The binder covers a largely helical face of the Rop family plasmid primer RNA-binding protein from Salmonella enterica. This surface is rich in glutamates, with serines, a threonine, a tyrosine and a small aliphatic patch among them.

Target sequence: MSEQVSKQLENVQKLNAVINALCCSWVELEGEEIETLLSVASEYGESIKSWLKNKAEGEKPENNQEGTL

Starting antibody Fv: VH: QVQLVQSGAEVKKPGASVKVSCKASGYTFTSGRIHWVRQAPGQGLEWMGYINPNSGGTSYHQNFKDRVTMTRDTSISTAYMELSRLRSDDTAVYYCARIDKSSPSFNWLAIWGQGTTVTVSS VL: DIVMSQSPSSLSASVGDRVTITCKSSQSLFLSLLGKNFFAWYQQKPGKSPKLLIYWASNLESGVPDRFSGSGSGTDFTLTISSLQPEDFATYYCQQRKKGITFGQGTKLEIK

A model of the two together, with the target as the first chain:
Amino acid sequence: MSEQVSKQLENVQKLNAVINALCCSWVELEGEEIETLLSVASEYGESIKSWLKNKAEGEKPENNQEGTL
Amino acid sequence: QVQLVQSGAEVKKPGASVKVSCKASGYTFTSGRIHWVRQAPGQGLEWMGYINPNSGGTSYHQNFKDRVTMTRDTSISTAYMELSRLRSDDTAVYYCARIDKSSPSFNWLAIWGQGTTVTVSS
Amino acid sequence: DIVMSQSPSSLSASVGDRVTITCKSSQSLFLSLLGKNFFAWYQQKPGKSPKLLIYWASNLESGVPDRFSGSGSGTDFTLTISSLQPEDFATYYCQQRKKGITFGQGTKLEIK
């Protein structure tokens, strides 16, 4: 339970790290590198979104733990 | 688990088109990009592009931009890759692949279809 | 495209041997802003699809035996199999994703 939340916190931290890197350094990056970093951010965002959507909709049996949000 | 099951082998003549399907099961289809990678006989792997099945947005490698179209039908959890104006050097096994969202490796292609052999011969 | 060059193209080795395969990229794959090398290793057995072995240059994919290891940074990367097993007969591919996606040409490993 808290392990799943800790994993999603880690994913948010990684997403923020990528966004911060872009904010600080995008002028110094090539377009393909920017595209790669945007793709990596999207991958973290989609993982977090999928987990939160399952929580909000009442989790599927193989993903649920008793009573925790 | 997530599975990607591809359509069967195709034999085509030069100038024709081929459309390969990749059906996802065991997971939410719209939650990750589907990549297409091909492999000519005895050769290495060549990335062709991807489709985002949620938006339908695509990104193609420049070598295929003029001939490839990637689409999806979310109602049947299926991605498609169509390659037009086929040449004999398009003979290859075509793979669909995606990340495994449940793994720490989810930035990398861990889930692959079984491959579809496309043979282009005169 | 970033060119990925593998060495050797093929090799033969005996069960129990230590095997080393290298991959060189035409440009650095290290992005200091994230402290990561945008590099992976794949295994492909005849008639099968590729299998991810190593990601971010040195991280072992789940289910991959710990006799496999990845090392290197920047432009030079190494896959090591510490004690070769019969099931390790395969072709190995490196891959970059720092700028698009490209694969190395492959290294065919044959077991004597």

Binder residues carry the prefix VH or VL and are numbered sequentially along each chain; residues without a prefix belong to the target. Every structure and outcome here is computed, and none has been confirmed by experiment. Each round alters the template, the best design so far, and is compared with it.

## Round 1: VL G100E

Against the template, the VL G100E variant is predicted to bind more weakly. VL Gly100, in CDR-L3, only grazes Glu32 and Thr36. The variant cannot be placed reliably on the target, but a larger, negative residue so near Glu32 plausibly brings crowding or repulsion. Glycine stays.

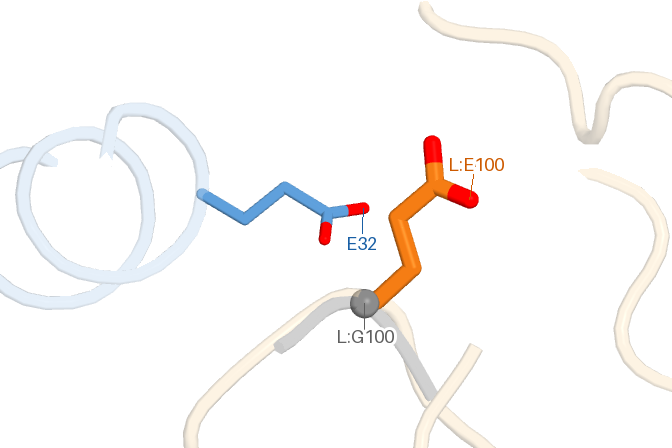
VL G100E is overlaid on the template's pose near Glu32, with the old residue in gray, the new one in orange and the target in blue. Here and below, any dashes link polar atoms that lie close in one sampled model; a bond that most other predictions lack is treated as absent in the text.

## Round 2: VH F106R/VL G100D

Modelled binding after VH F106R/VL G100D is far worse than the template's, and neither change is kept. VH Phe106, in CDR-H3, rests against Asn11, Glu43 and Tyr44, and arginine swaps its ring for a flexible, charged chain. Aspartate again puts an acid at the position near Glu32. With two changes and no dependable structure, the loss cannot be assigned to either.

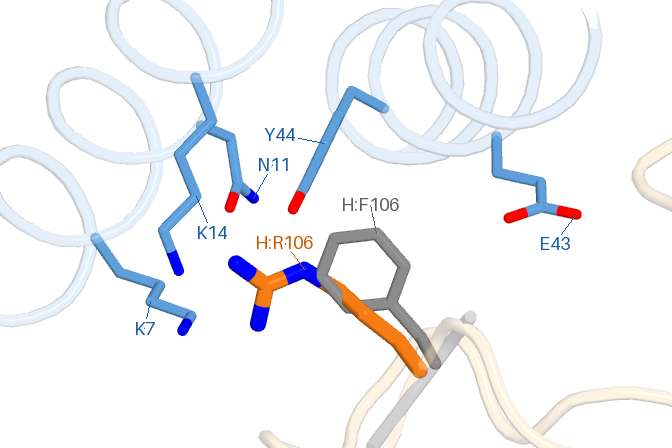
VH F106R is overlaid on the template's pose with Lys7, Asn11, Lys14, Glu43 and Tyr44.

## Round 3: VH F106Y

Under VH F106Y, predicted binding is essentially unaffected. Tyrosine keeps the contacts with Asn11 and Tyr44, adds a hydrogen bond to Asn11, and touches Ser47 instead of Glu43. Nearby, VH Ile99 meets Glu43 and VH Asn107 settles against Tyr44. The new hydrogen bond may only repay the cost of taking the hydroxyl out of water. The template keeps phenylalanine.

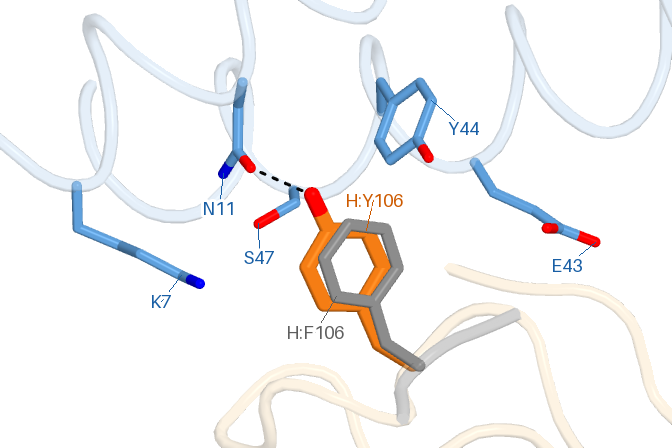
VH F106Y is shown with Lys7, Asn11, Glu43, Tyr44 and Ser47.

## Round 4: VL L31F

The computed verdict on VL L31F is beneficial, and the change enters the template. In CDR-L1, VL Leu31 touches Leu37, whereas the larger phenylalanine reaches Glu33 as well. Elsewhere, VH Asn52 gains a hydrogen bond to Glu46 and CDR-H3 adds packing against Tyr44 and Ser47, while VL Leu33 leaves Leu29 and VL Leu34 leaves Leu37. The benefit could come from the ring's wider coverage or from these shifts.

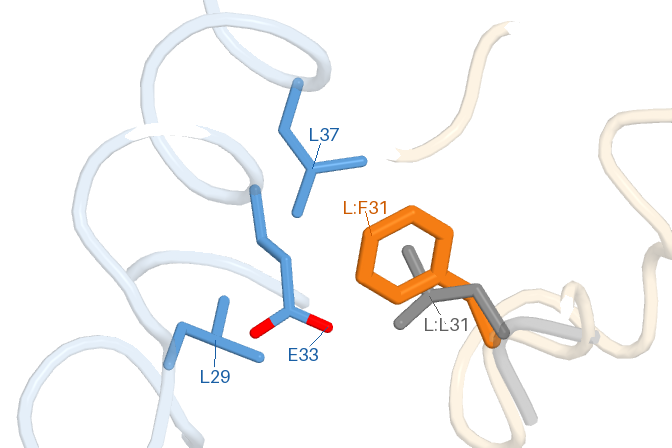
VL L31F is shown with Leu29, Glu33 and Leu37.

## Round 5: VL L33V

Introduced into the template, VL L33V produces no net change in predicted binding and is not adopted. Either side chain at this CDR-L1 position touches Ala21. VL Leu34 trades Ala17 and Ala21 for Leu37, and VL Phe31 picks up Thr36, suggesting that the loop has comparable ways of covering this patch.

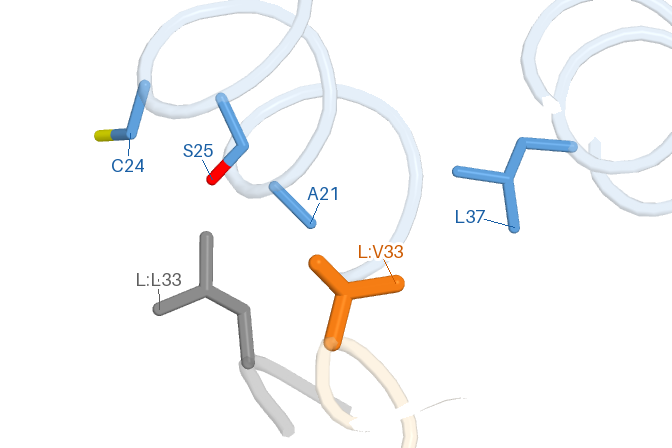
VL L33V is shown with Ala21, Cys24, Ser25 and Leu37.

## Round 6: VL R97K

The VL R97K variant is expected to bind far more weakly than the template. VL Arg97, in CDR-L3, makes a backbone hydrogen bond with Thr36, a hydrogen bond to Ser39 and a salt bridge with Glu43. The lysine variant yields no trustworthy placement. Since the charge is preserved, the site probably depends on arginine's reach and its flat guanidinium group, which can serve several partners at once. Arginine stays.

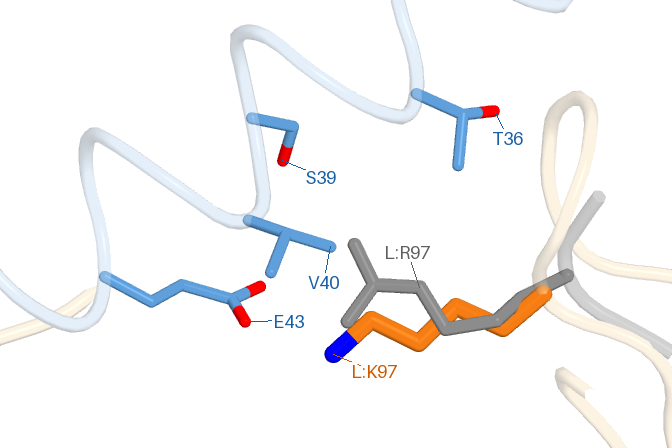
VL R97K is overlaid on the template's pose with Thr36, Ser39, Val40 and Glu43.

## Round 7: VH N107A

After VH N107A, computed binding is far worse than the template's, so asparagine is retained. VH Asn107, in CDR-H3, hydrogen-bonds to Glu43 and Tyr44 and lies against the latter. Alanine has no amide to offer, and the variant's position on the target is uncertain. The asparagine likely anchors the loop to this helix.

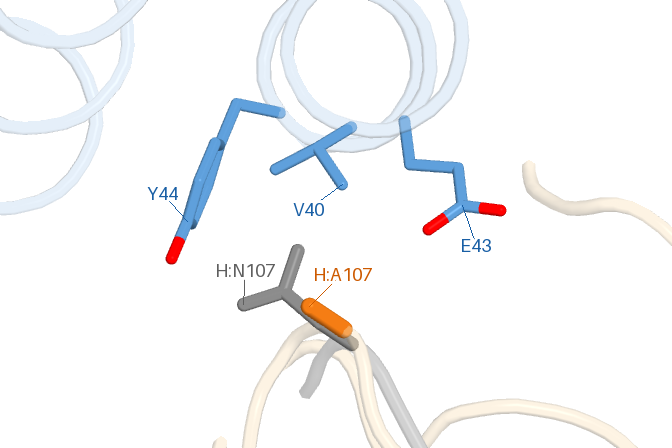
VH N107A is shown with Val40, Glu43 and Tyr44.

## Round 8: VH G32N/VL K98L

Under VH G32N/VL K98L, modelled binding is worse, and the pair is dropped. VH Gly32, in CDR-H1, lightly brushes Glu46, and asparagine finds no lasting partner there. In CDR-L3, leucine keeps the backbone hydrogen bond with Thr36 but gives up the packing and salt bridge between VL Lys98 and Glu33. VL Phe31 also loses Glu33, and VH Asn52 loses Glu46. The missing salt bridge is a plausible cause, though neither change is tested alone.

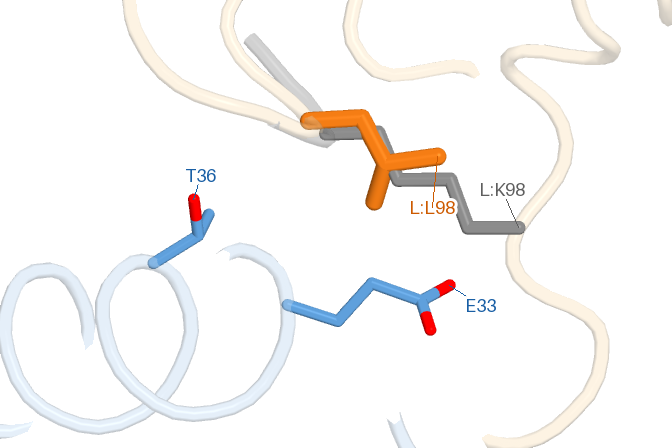
VL K98L is shown with Glu33 and Thr36.

## Round 9: VH K101Y/VL K99L

The prediction for VH K101Y/VL K99L is favorable, and both changes join the template. In CDR-H3, VH Lys101 touches Ser47 and hydrogen-bonds to Ser50; tyrosine instead lies across Glu43, Glu46 and Ser47, with a backbone hydrogen bond to Ser47. In CDR-L3, VL Leu99 still meets Glu32 and Glu33 but lacks lysine's salt bridge with Glu30.

Around them, VH Ser31 replaces VH Asn52 as the partner of Glu46, VH Ile99 reaches Glu43 and VL Leu33 regains Leu29. Hydrogen bonds from VH Arg33 to Ser42 and from VH Asn107 to Tyr44 disappear. This round alone cannot tell which change helps.

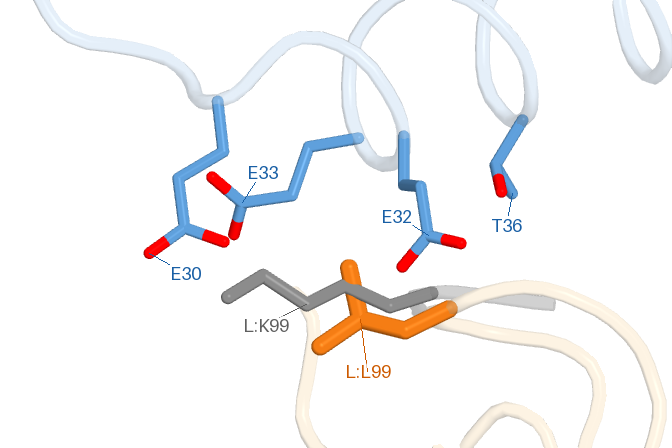
VL K99L is shown with Glu30, Glu32, Glu33 and Thr36.

## Round 10: VH F106L

Placed in the template, VH F106L produces a predicted gain in binding and is carried forward. Leucine lets go of Asn11 but holds Glu43, Tyr44 and Ser47, while VH Asn107 recovers its hydrogen bond and packing with Tyr44. The smaller side chain may leave its neighbor more room to engage the target.

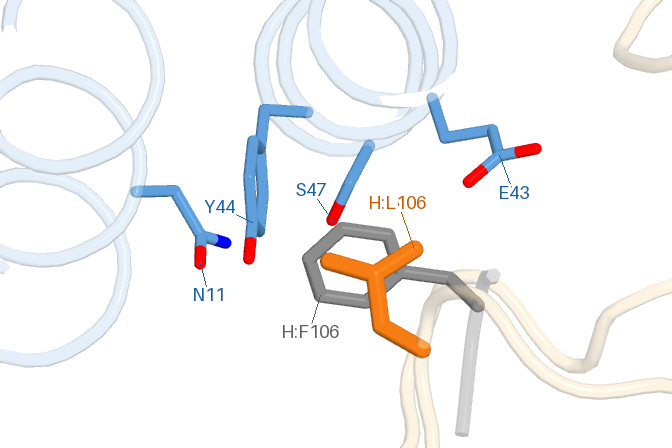
VH F106L is shown with Asn11, Glu43, Tyr44 and Ser47.

## Round 11: VH Y101K

Compared with the template, the VH Y101K variant is modelled as a weaker binder. Lysine keeps the contacts with Glu46 and Ser47 and regains Ser50, but does not cover Glu43. VH Ser31 loses its hydrogen bond to Glu46, VH Leu106 leaves Ser47, and VL contacts reshuffle on the aliphatic patch. This reversal isolates tyrosine as helpful, probably because its ring covers the helix more broadly, and tyrosine stays.

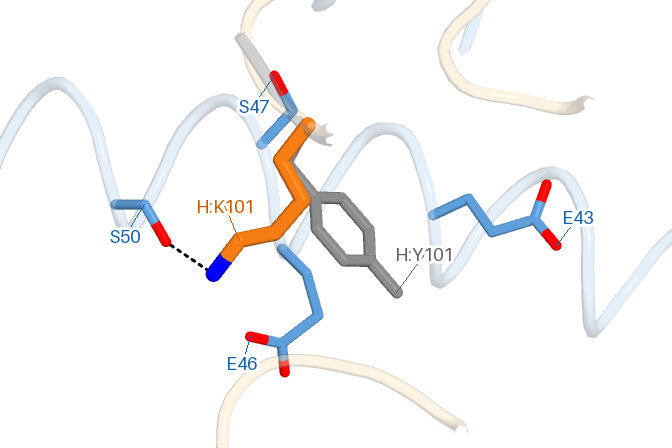
VH Y101K is shown with Glu43, Glu46, Ser47 and Ser50.

## Round 12: VH S59R

Predicted binding after VH S59R is on par with the template's. VH Ser59, in CDR-H2, has only marginal contact with Glu35. Arginine lies against that glutamate and forms a salt bridge, and VH Arg33 gains another with Glu43. The cost of desolvating the charges and ordering a long side chain may cancel the attraction. Serine remains.

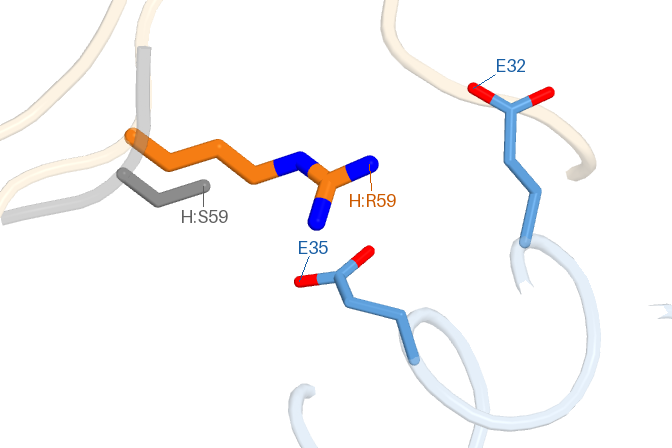
VH S59R is shown with Glu32 and Glu35.

## Round 13: VH L106Y

With VH L106Y, computed binding is worse, so leucine stays. Tyrosine keeps leucine's partners and adds packing and a hydrogen bond with Asn11. VH Thr28 and VH Ser31 also gain hydrogen bonds to Lys53 and Lys49, respectively. However, VH Asn107 loses its hold on Tyr44. The two aromatics perform alike in round 3 and each trails leucine, which suggests that a ring here hinders VH Asn107, at least once VH Tyr101 is present.

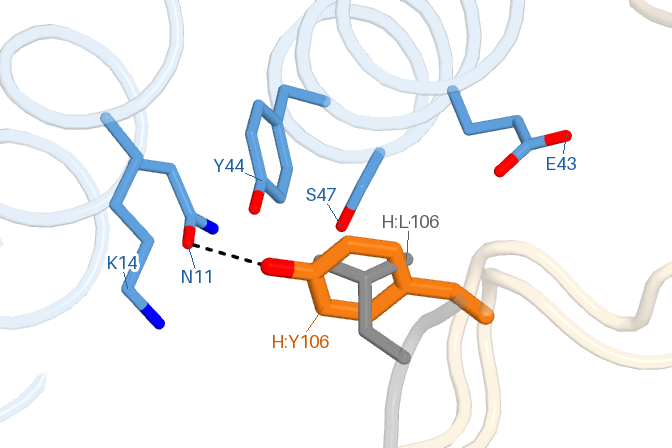
VH L106Y is shown with Asn11, Lys14, Glu43, Tyr44 and Ser47.

## Round 14: VL L99K

VL L99K is predicted to be beneficial and becomes part of the template. Lysine restores the salt bridge with Glu30 while still lying against Glu32 and Glu33, and VL Leu34 moves from Leu37 to Ala17 and Ala21. Lysine's hydrocarbon stem apparently packs as leucine does, with a useful charge at its tip. Together with round 11, this points to VH K101Y as the source of the gain in round 9.

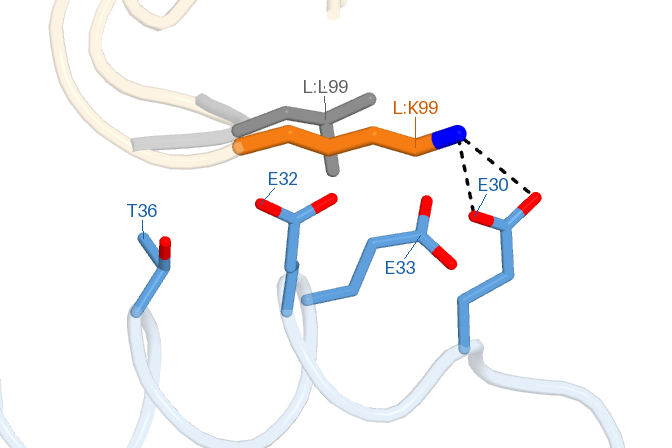
VL L99K is shown with Glu30, Glu32, Glu33 and Thr36.

## Round 15: VL F31L

Applied to the template, VL F31L leaves modelled binding about the same, and phenylalanine is retained. Leucine keeps Leu37 and loses Glu33. VL Leu33 gains Ser25 and Leu29, while VL Leu34 returns from the two alanines to Leu37. The advantage of phenylalanine in round 4 thus seems to depend on the rest of the design, for reasons the contacts do not reveal.

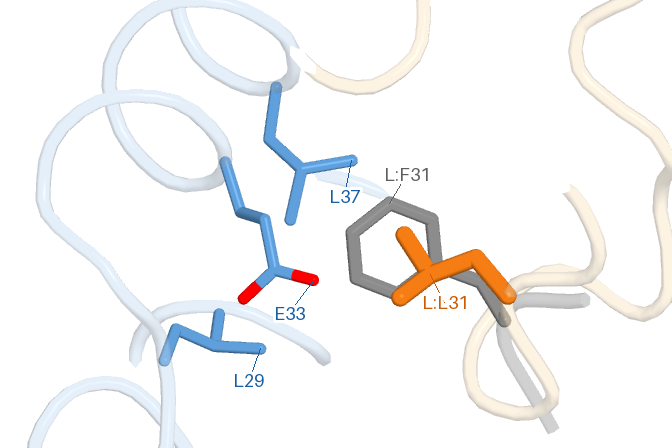
VL F31L is shown with Leu29, Glu33 and Leu37.

## The resulting design

The best design is the template from round 14. It carries VH K101Y/VH F106L/VL L31F and is predicted to bind far better than the start, with a confidently modelled interface.

Final sequence: VH: QVQLVQSGAEVKKPGASVKVSCKASGYTFTSGRIHWVRQAPGQGLEWMGYINPNSGGTSYHQNFKDRVTMTRDTSISTAYMELSRLRSDDTAVYYCARIDYSSPSLNWLAIWGQGTTVTVSS VL: DIVMSQSPSSLSASVGDRVTITCKSSQSLFFSLLGKNFFAWYQQKPGKSPKLLIYWASNLESGVPDRFSGSGSGTDFTLTISSLQPEDFATYYCQQRKKGITFGQGTKLEIK

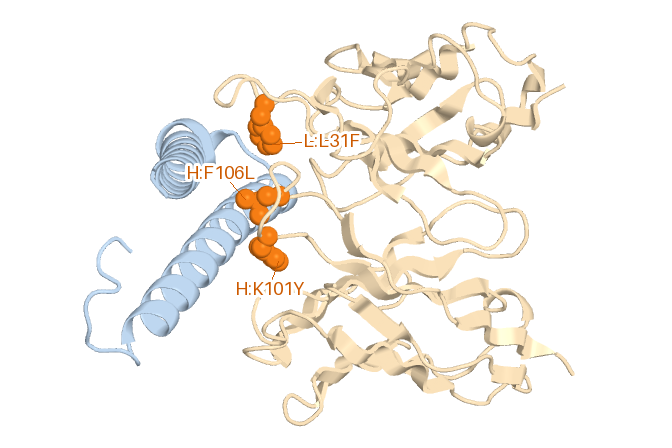
The whole final complex shows the target in pale blue, the binder in pale orange and the side chains that differ from the start as orange spheres.

## What the target wants

The predictions favor an interface centered on Thr36, Glu43 and Tyr44, held by arginine at VL 97 and asparagine at VH 107. Replacing these with lysine and alanine, respectively, causes the largest predicted losses among single changes. Alongside them, the models prefer a broad tyrosine at VH 101 and a leucine at VH 106 over either aromatic tried.

For the acidic stretch from Glu30 to Glu33, the predictions favor lysine at VL 99 and, less certainly, at VL 98. They favor keeping glycine at VL 100 and avoiding an acid there. Extra positive charge does not help everywhere, as arginine at VH 59 shows.

On the aliphatic patch around Ala21 and Leu37, the modelled CDR-L1 uses hydrophobic side chains and allows some latitude: leucine or valine at VL 33 and, in the final background, phenylalanine or leucine at VL 31. Overall, the predictions favor protecting the central polar contacts over adding hydrogen bonds at the rim.